Interviewer: What surface of the target does the binder cover?

Designer: Two helical stretches and an adjoining loop on glutamyl-tRNA reductase from Lentilactobacillus. The binder is an antibody Fv. Every complex here is a computed model, and every outcome a prediction drawn from it.

Interviewer: The target sequence is: MFVIYIGLDFKKLPLDIRENFVFSKSELPAANSALNSEKSILENVILSTCNRTEIYAVVDQIHTGQYYLKRFLARWFNVSLKEIEKFGSYSIKTGRDYSFI

The starting heavy and light chains are: VH: DVQLQESGPSLVKPSQTLSLTCSVTGDSVSDRDWSWIRKFPGNRLEYMGYVDMIGITTYNPSLKSRISITRDTSKNQYYLDLNSVTTEDTATYYCANYNGVYWGQGTLVTVSA VL: DIVLTQSPATLSVTPGNSVSLSCRASQSVKQFLHWYQQKSHESPRLLIKYATILLSGIPSRFSGSGSGTDFTLSINSVETEDFGMYFCQQTNSEPLTFGGGTKLEIK

Predicted complex (target, then binder):
């Protein structure tokens, strides 16, 4: 099992982006449930503030997990996969980490 | 701005293949998930299937032996093929993205001898 | 297949009054229920995603509630432009399914 991460900084998004990548407090329960239902996503937490959104996910396969994480974001925010790939910061942590939040 | 436009025949004979095209503008067909949905007389909606961003298709099991959804990135189009149609396939056919934000105007297809 | 049962089939309302439309699922769909409006000769328009989240550009008089099997679309102070068909859709389980619809008409 692996931990993957994506960060989105709202202040660095171009003005031509149609939607901010913000999850409101009221949206977070539905968003976490939708992400958890994606293939390869075993556990997840979404941290969203006025300045950025961060997502941590425990996945069974790194490349598959990264795809479904990006697909979730593209579907949720109604943006193309290329926009998610262009504006996200990504990292991978090896080994198990069940205590992160 | 993303726009979708269905095109294809309005009349198909029973046992033939219904083939429809969705032309996409404002985004690449390879960057989103794309769906076909139909509305029967009497206002019943049926989700037919979709193709995801990596080309994997998911079909309604009621159609799985008859349906094919494909893409052409060079034309920025995706397609519906429905084989062996009957009069029960008479419906208005819509293309849409998976999350239902963008829809075509719909095209009525009548299956009649 | 998950069956979505919408009630009532037809709802007559005088503009200015409020209404609630019901969608009941045959098994839990969690929050994966979405509401569409379709007016005559138009394509469906997504109003609410994930039971409660109003899409951008949709008037605030629309709201959604519920989870699991029982869902409600509410329209406060119905306007003449709101008349038409309303469908629920679930995306919890394949095949994706729609409800039978509720026709909202002028009283």
């Amino acid at each position: 099992m692996f931990v993957i991460y994506i960060g989105l900084d709202f202040k660095k998004l171009p003005l031509d982006i149609r939607e901010n990548f913000v999850f409101s407090k009221s949206e977070l329960p539905a968003a976490n449930s939708a992400l958890n239902s994606e293939k390869s996503i075993l556990e997840n937490v979404i941290l969203s503030t006025c300045n950025r959104t961060e997502i941590y996910a425990v996945v069974d396969q790194i490349h598959t997990g990264q795809y479904y994480l990006k697909r979730f974001l593209a579907r949720w925010f109604n943006v193309s996969l290329k926009e998610i790939e262009k504006f996200g910061s990504y990292s991978i942590k090896t080994g198990r980490d069940y205590s992160f939040i | 701005d993303v726009q979708l436009q269905e095109s294809g025949p309005s009349l198909v004979k029973p046992s033939q293949t219904l083939s429809l095209t969705c032309s996409v503008t404002g985004d690449s067909v390879s960057d989103r998930d794309w769906s076909w949905i139909r509305k029967f007389p009497g206002n019943r909606l049926e989700y037919m299937g979709y193709v995801d961003m990596i080309g994997i298709t998911t079909y309604n099991p009621s159609l799985k032996s008859r349906i094919s959804i494909t893409r052409d990135t060079s034309k920025n189009q995706y397609y519906l093929d429905l084989n062996s149609v009957t009069t029960e396939d008479t419906a208005t056919y819509y293309c849409a993205n998976y999350n239902g934000v963008y829809w075509g105007q719909g095209t009525l297809v009548t299956v009649s001898a | 297949d998950i069956v979505l049962t919408q009630s009532p089939a037809t709802l007559s309302v005088t503009p200015g009054n409020s209404v609630s439309l019901s969608c009941r699922a045959s098994q839990s769909v969690k929050q994966f229920l979405h509401w569409y409006q379709q007016k005559s000769h138009e394509s469906p328009r997504l109003l609410i995603k994930y039971a409660t989240i109003l899409l951008s550009g949709i008037p605030s008089r629309f709201s959604g509630s519920g989870s699991g099997t029982d869902f409600t679309l509410s329209i406060n102070s119905v306007e003449t432009e709101d008349f038409g068909m309303y469908f629920c859709q679930q995306t919890n389980s394949e095949p994706l399914t729609f409800g039978g619809g509720t026709k909202l008409e002028i009283k």

Numbering runs sequentially along each chain. What does glycine in place of heavy Asp31 do?

Designer: Asp31, in CDR-H1, packs against target Ser80 and Lys82, forms a salt bridge with Lys82, and shares a backbone hydrogen bond with Leu81. The mutation is predicted to stabilize the complex and enters the parent sequence, the best design so far. Only the backbone bond remains, while heavy Met53 trades target Tyr67 for Ala74. The salt bridge seems dispensable, but the contacts don't explain the gain.

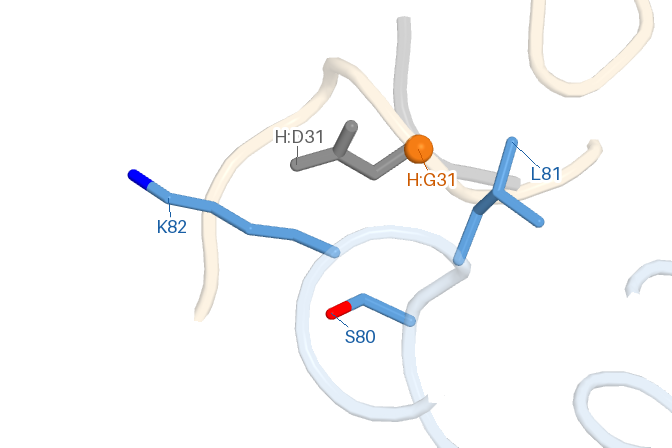
Glycine in place of heavy Asp31, with the old side chain gray, the new residue orange, and target Ser80, Leu81 and Lys82 blue. Dashes in these pictures mark polar contacts in a single prediction; a bond that most other predictions lack is treated as absent in the text.

Interviewer: And valine in place of heavy Tyr98, with threonine in place of heavy Asn99?

Designer: Both sit in CDR-H3, where Tyr98 rests on target Arg75 and Asn99 hydrogen-bonds to its backbone. This is a poorer predicted binder. Valine hardly reaches Arg75, and threonine touches it without the bond. Either loss could be responsible.

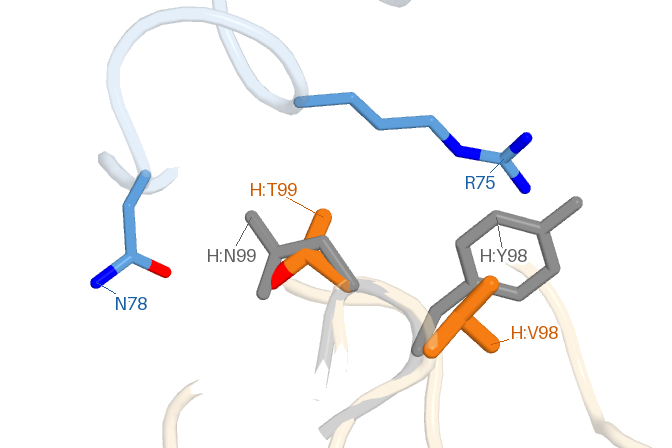
Valine at heavy 98 and threonine at heavy 99, beside target Arg75 and Asn78.

Interviewer: What about arginine in place of heavy Asn99, alone?

Designer: That again replaces the amide bonded to target Arg75, and it is predicted to destabilize the complex. The new side chain only grazes Arg75. Losing the bond probably hurts, as may pairing two positive charges.

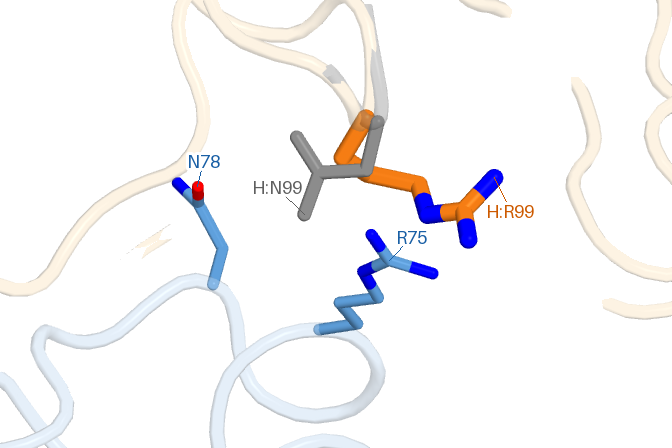
Arginine at heavy 99, beside target Arg75 and Asn78.

Interviewer: Phenylalanine in place of heavy Tyr98, plus arginine in place of heavy Tyr102?

Designer: Tyr98 lies against target Arg75, while Tyr102 packs against Asn78 and hydrogen-bonds to it. The pair makes a poorer predicted binder. Phenylalanine keeps its contact, but arginine finds no lasting partner, although heavy Asn99 gains a bond to Asn78. I suspect the arginine, but this trial cannot separate them.

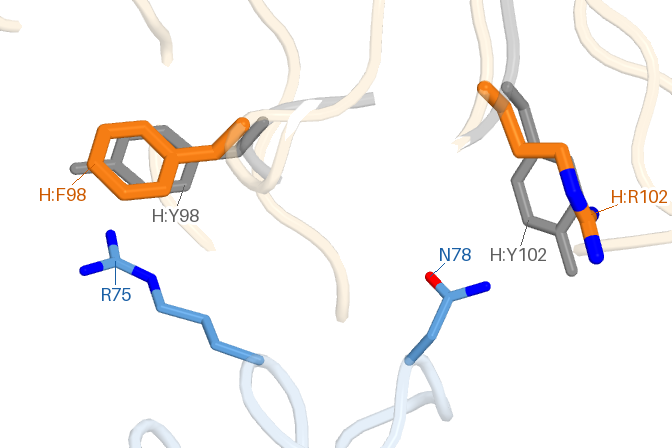
Phenylalanine at heavy 98 and arginine at heavy 102, with target Arg75 and Asn78.

Interviewer: How does glutamate in place of heavy Asp33 fare?

Designer: Asp33, in CDR-H1, forms a salt bridge with target Arg75. Glutamate is predicted to stabilize the complex and joins the parent sequence. The bridge persists, heavy Tyr98 adds a hydrogen bond to Arg75, and heavy Arg32 pairs with target Glu83. Heavy Met53 regains Tyr67, while light Tyr50 loses Ala34. The extra methylene may let the charges meet at a more comfortable spacing.

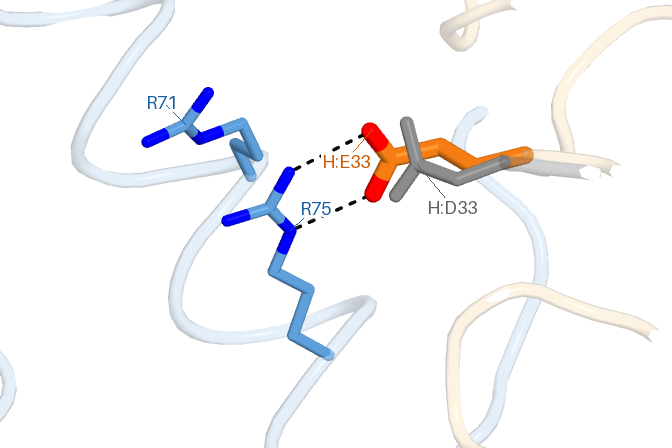
Glutamate at heavy 33, near target Arg71 and Arg75.

Interviewer: Phenylalanine in place of heavy Met53?

Designer: This CDR-H2 methionine nestles against target Tyr67, Arg71 and Leu81. Predicted stability is essentially unchanged, so methionine stays. The ring keeps those contacts and adds Ala74, but heavy Ile54 loses Tyr67 and the bridge to Glu83 disappears. Gains and losses may cancel.

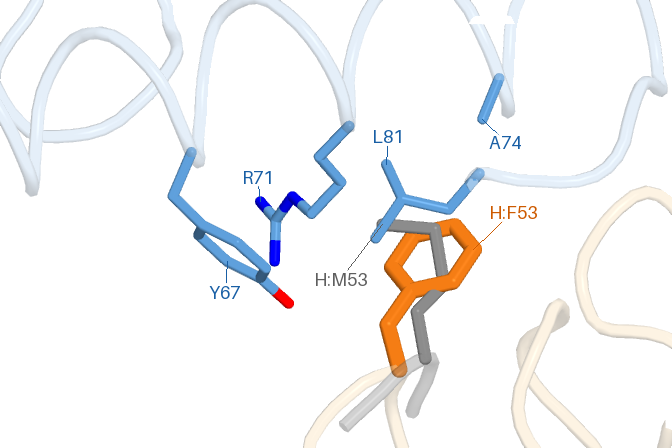
Phenylalanine at heavy 53, among target Tyr67, Arg71, Ala74 and Leu81.

Interviewer: What about serine in place of heavy Gly31?

Designer: Glycine holds target Leu81 backbone to backbone. Serine gives a comparable predicted binder and is not adopted. It makes the same bond, and its hydroxyl apparently adds nothing.

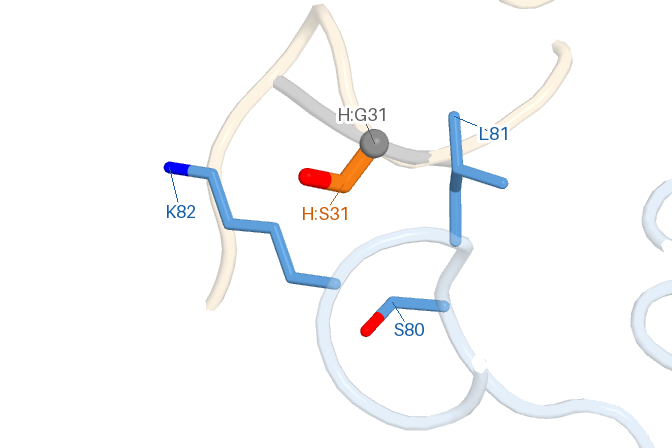
Serine at heavy 31, beside target Ser80, Leu81 and Lys82.

Interviewer: Threonine in place of heavy Ser30, with glutamine in place of heavy Gly31?

Designer: Ser30 just brushes target Lys82, and Gly31 bonds to Leu81. The prediction hardly moves, so the parent sequence stands. Threonine makes no persistent contact. Glutamine keeps the Leu81 bond, packs against Lys82 and bonds to its backbone, so extra contacts need not bring a predicted gain.

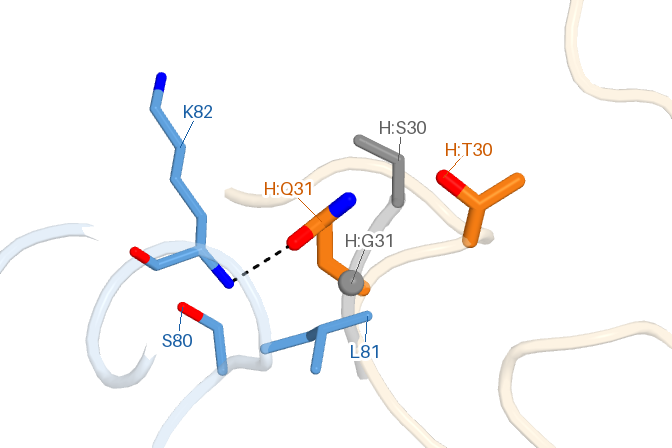
Threonine at heavy 30 and glutamine at heavy 31, with target Ser80, Leu81 and Lys82.

Interviewer: And glycine in place of heavy Glu33?

Designer: Glu33 supplies the salt bridge to target Arg75. The mutation is predicted to destabilize the complex severely. The model cannot place the binder reliably, so new contacts are unknown. Presumably the charge pair anchors the interface.

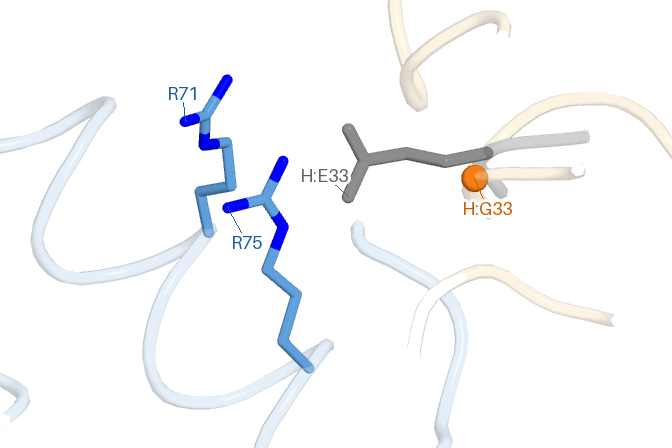
Glycine at heavy 33, with target Arg71 and Arg75.

Interviewer: Tryptophan in place of heavy Arg32, together with tyrosine in place of light Gln31?

Designer: Arg32 hydrogen-bonds to target Asn78, lies against Val79 and Ser80, and pairs with Glu83. Gln31, in CDR-L1, skims target Ala30, Ser33 and Ala34. The result is a better predicted binder, and both mutations enter the parent sequence. Tryptophan covers Asn78, Val79 and Ser80 without arginine's polar bonds, and tyrosine settles onto Pro29, Ala30 and Ser33. Heavy Ser28 gains a bond to Lys82, while heavy Met53 loses Tyr67. Broad rings plausibly suit these mostly small residues, though neither mutation can be credited alone.

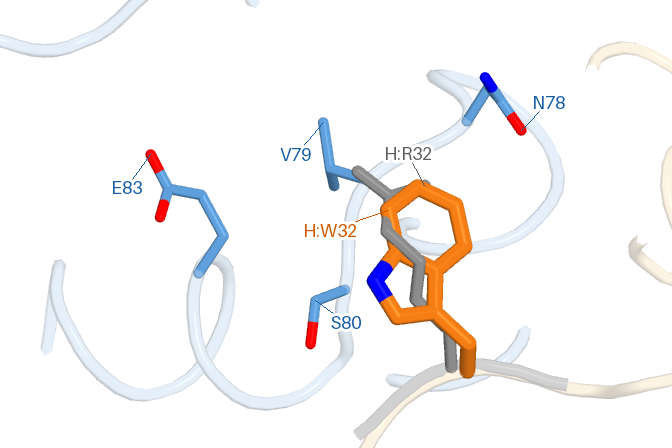
Tryptophan at heavy 32, with target Asn78, Val79, Ser80 and Glu83.

Interviewer: Isoleucine in place of light Tyr50?

Designer: This CDR-L2 tyrosine leans on target Trp76. Isoleucine leaves predicted stability about level, so tyrosine remains. It meets Trp76 too, suggesting that nonpolar contact suffices without a ring.

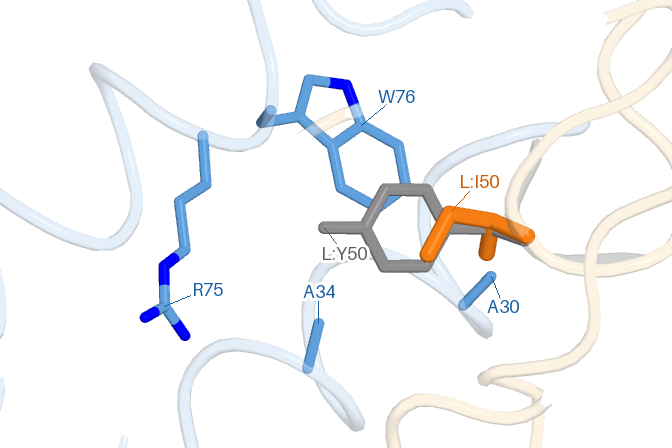
Isoleucine at light 50, near target Ala30, Ala34, Arg75 and Trp76.

Interviewer: Phenylalanine in place of heavy Tyr102?

Designer: In the current parent sequence, Tyr102 has only a glancing contact with target Asn78. The variant is neither a better nor a poorer predicted binder and is set aside. Phenylalanine is equally peripheral, so the hydroxyl seems unneeded.

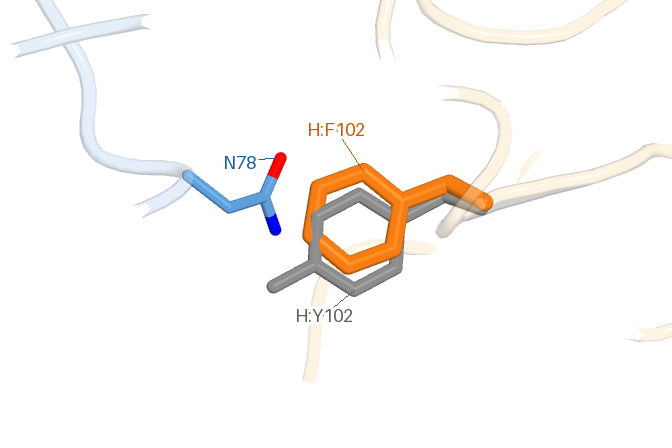
Phenylalanine at heavy 102, near target Asn78.

Interviewer: Valine in place of heavy Gly31, and tyrosine in place of heavy Asp52?

Designer: Gly31's backbone now bonds to both target Ser80 and Leu81, while Asp52, in CDR-H2, scarcely meets Tyr67. This is a far poorer predicted binder. Valine touches Ser80 but loses both bonds, and tyrosine merely brushes Tyr67, Arg71 and Arg75. Heavy Met53 loses Arg71 and Ala74, and heavy Ser28 loses Lys82. Either valine's branching or tyrosine's bulk could be displacing the loops.

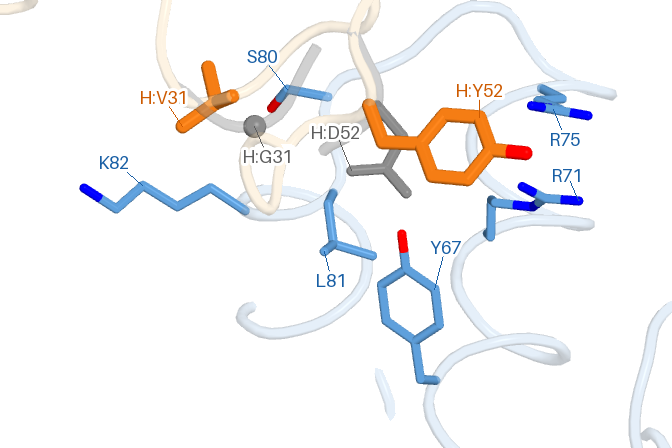
Valine at heavy 31 and tyrosine at heavy 52, with target Tyr67, Arg71, Arg75, Ser80, Leu81 and Lys82.

Interviewer: Asparagine in place of heavy Gly31, with tyrosine in place of heavy Trp32?

Designer: Gly31 has those two hydrogen bonds, and Trp32 spans target Asn78 through Ser80. Together the mutations are predicted to destabilize the complex. Asparagine keeps the Leu81 bond but only packs against Ser80, and tyrosine misses Asn78. Neighboring contacts shift, and heavy Ser28 loses Lys82. The smaller ring or the added side chain may spoil the fit.

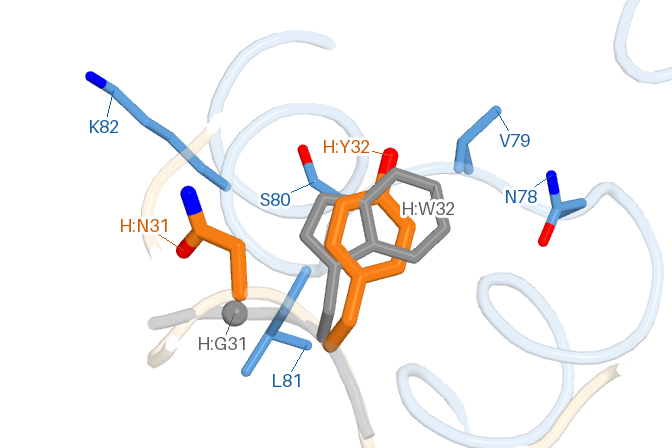
Asparagine at heavy 31 and tyrosine at heavy 32, along target Asn78 through Lys82.

Interviewer: Threonine in place of heavy Glu33?

Designer: That replaces the acid paired with target Arg75, giving a much poorer predicted binder. Threonine still hydrogen-bonds to Arg75, but contacts with target Lys82, Ser37 and Ser33 vanish, although light Tyr50 regains Ala34. A short, neutral side chain apparently cannot stand in for the charge.

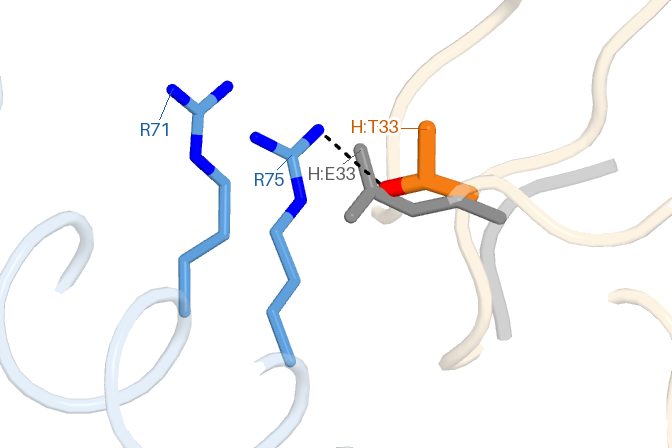
Threonine at heavy 33, near target Arg71 and Arg75.

Interviewer: Which design comes out best overall?

Designer: The one carrying heavy Gly31, Trp32 and Glu33 with light Tyr31. It is a far better predicted binder than the start, with a confidently modeled interface. Its sequences are: VH: DVQLQESGPSLVKPSQTLSLTCSVTGDSVSGWEWSWIRKFPGNRLEYMGYVDMIGITTYNPSLKSRISITRDTSKNQYYLDLNSVTTEDTATYYCANYNGVYWGQGTLVTVSA VL: DIVLTQSPATLSVTPGNSVSLSCRASQSVKYFLHWYQQKSHESPRLLIKYATILLSGIPSRFSGSGSGTDFTLSINSVETEDFGMYFCQQTNSEPLTFGGGTKLEIK

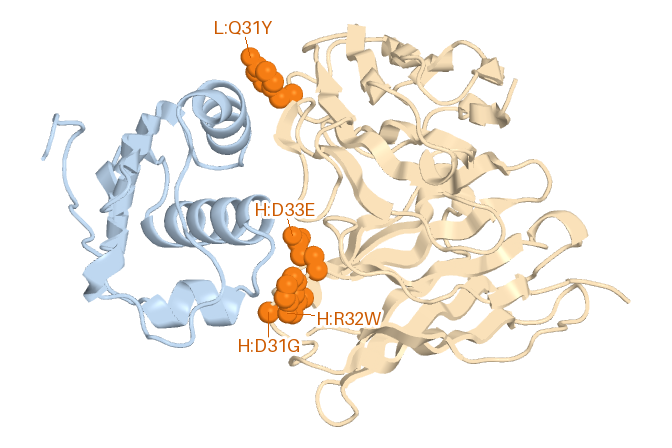
The final complex, with the target pale blue, the binder pale orange and the mutated side chains as orange spheres.

Interviewer: What does this target want from a binder?

Designer: Above all, the predictions favor an acid at heavy 33 facing target Arg75, preferably glutamate, supported by heavy Tyr98 against that arginine and heavy Asn99 bonded to its backbone. Heavy 31 should keep its backbone bond to target Leu81, for which glycine or serine suffices.

They also favor, as a pair, tryptophan at heavy 32 over the target loop and tyrosine at light 31 on the helix around Ala30. Hydrophobic contact suits heavy 53 against target Leu81 and light 50 against Trp76, with some freedom of shape.

They argue against neutralizing heavy 33, placing arginine at heavy 99, or combining valine at heavy 31 with tyrosine at heavy 52.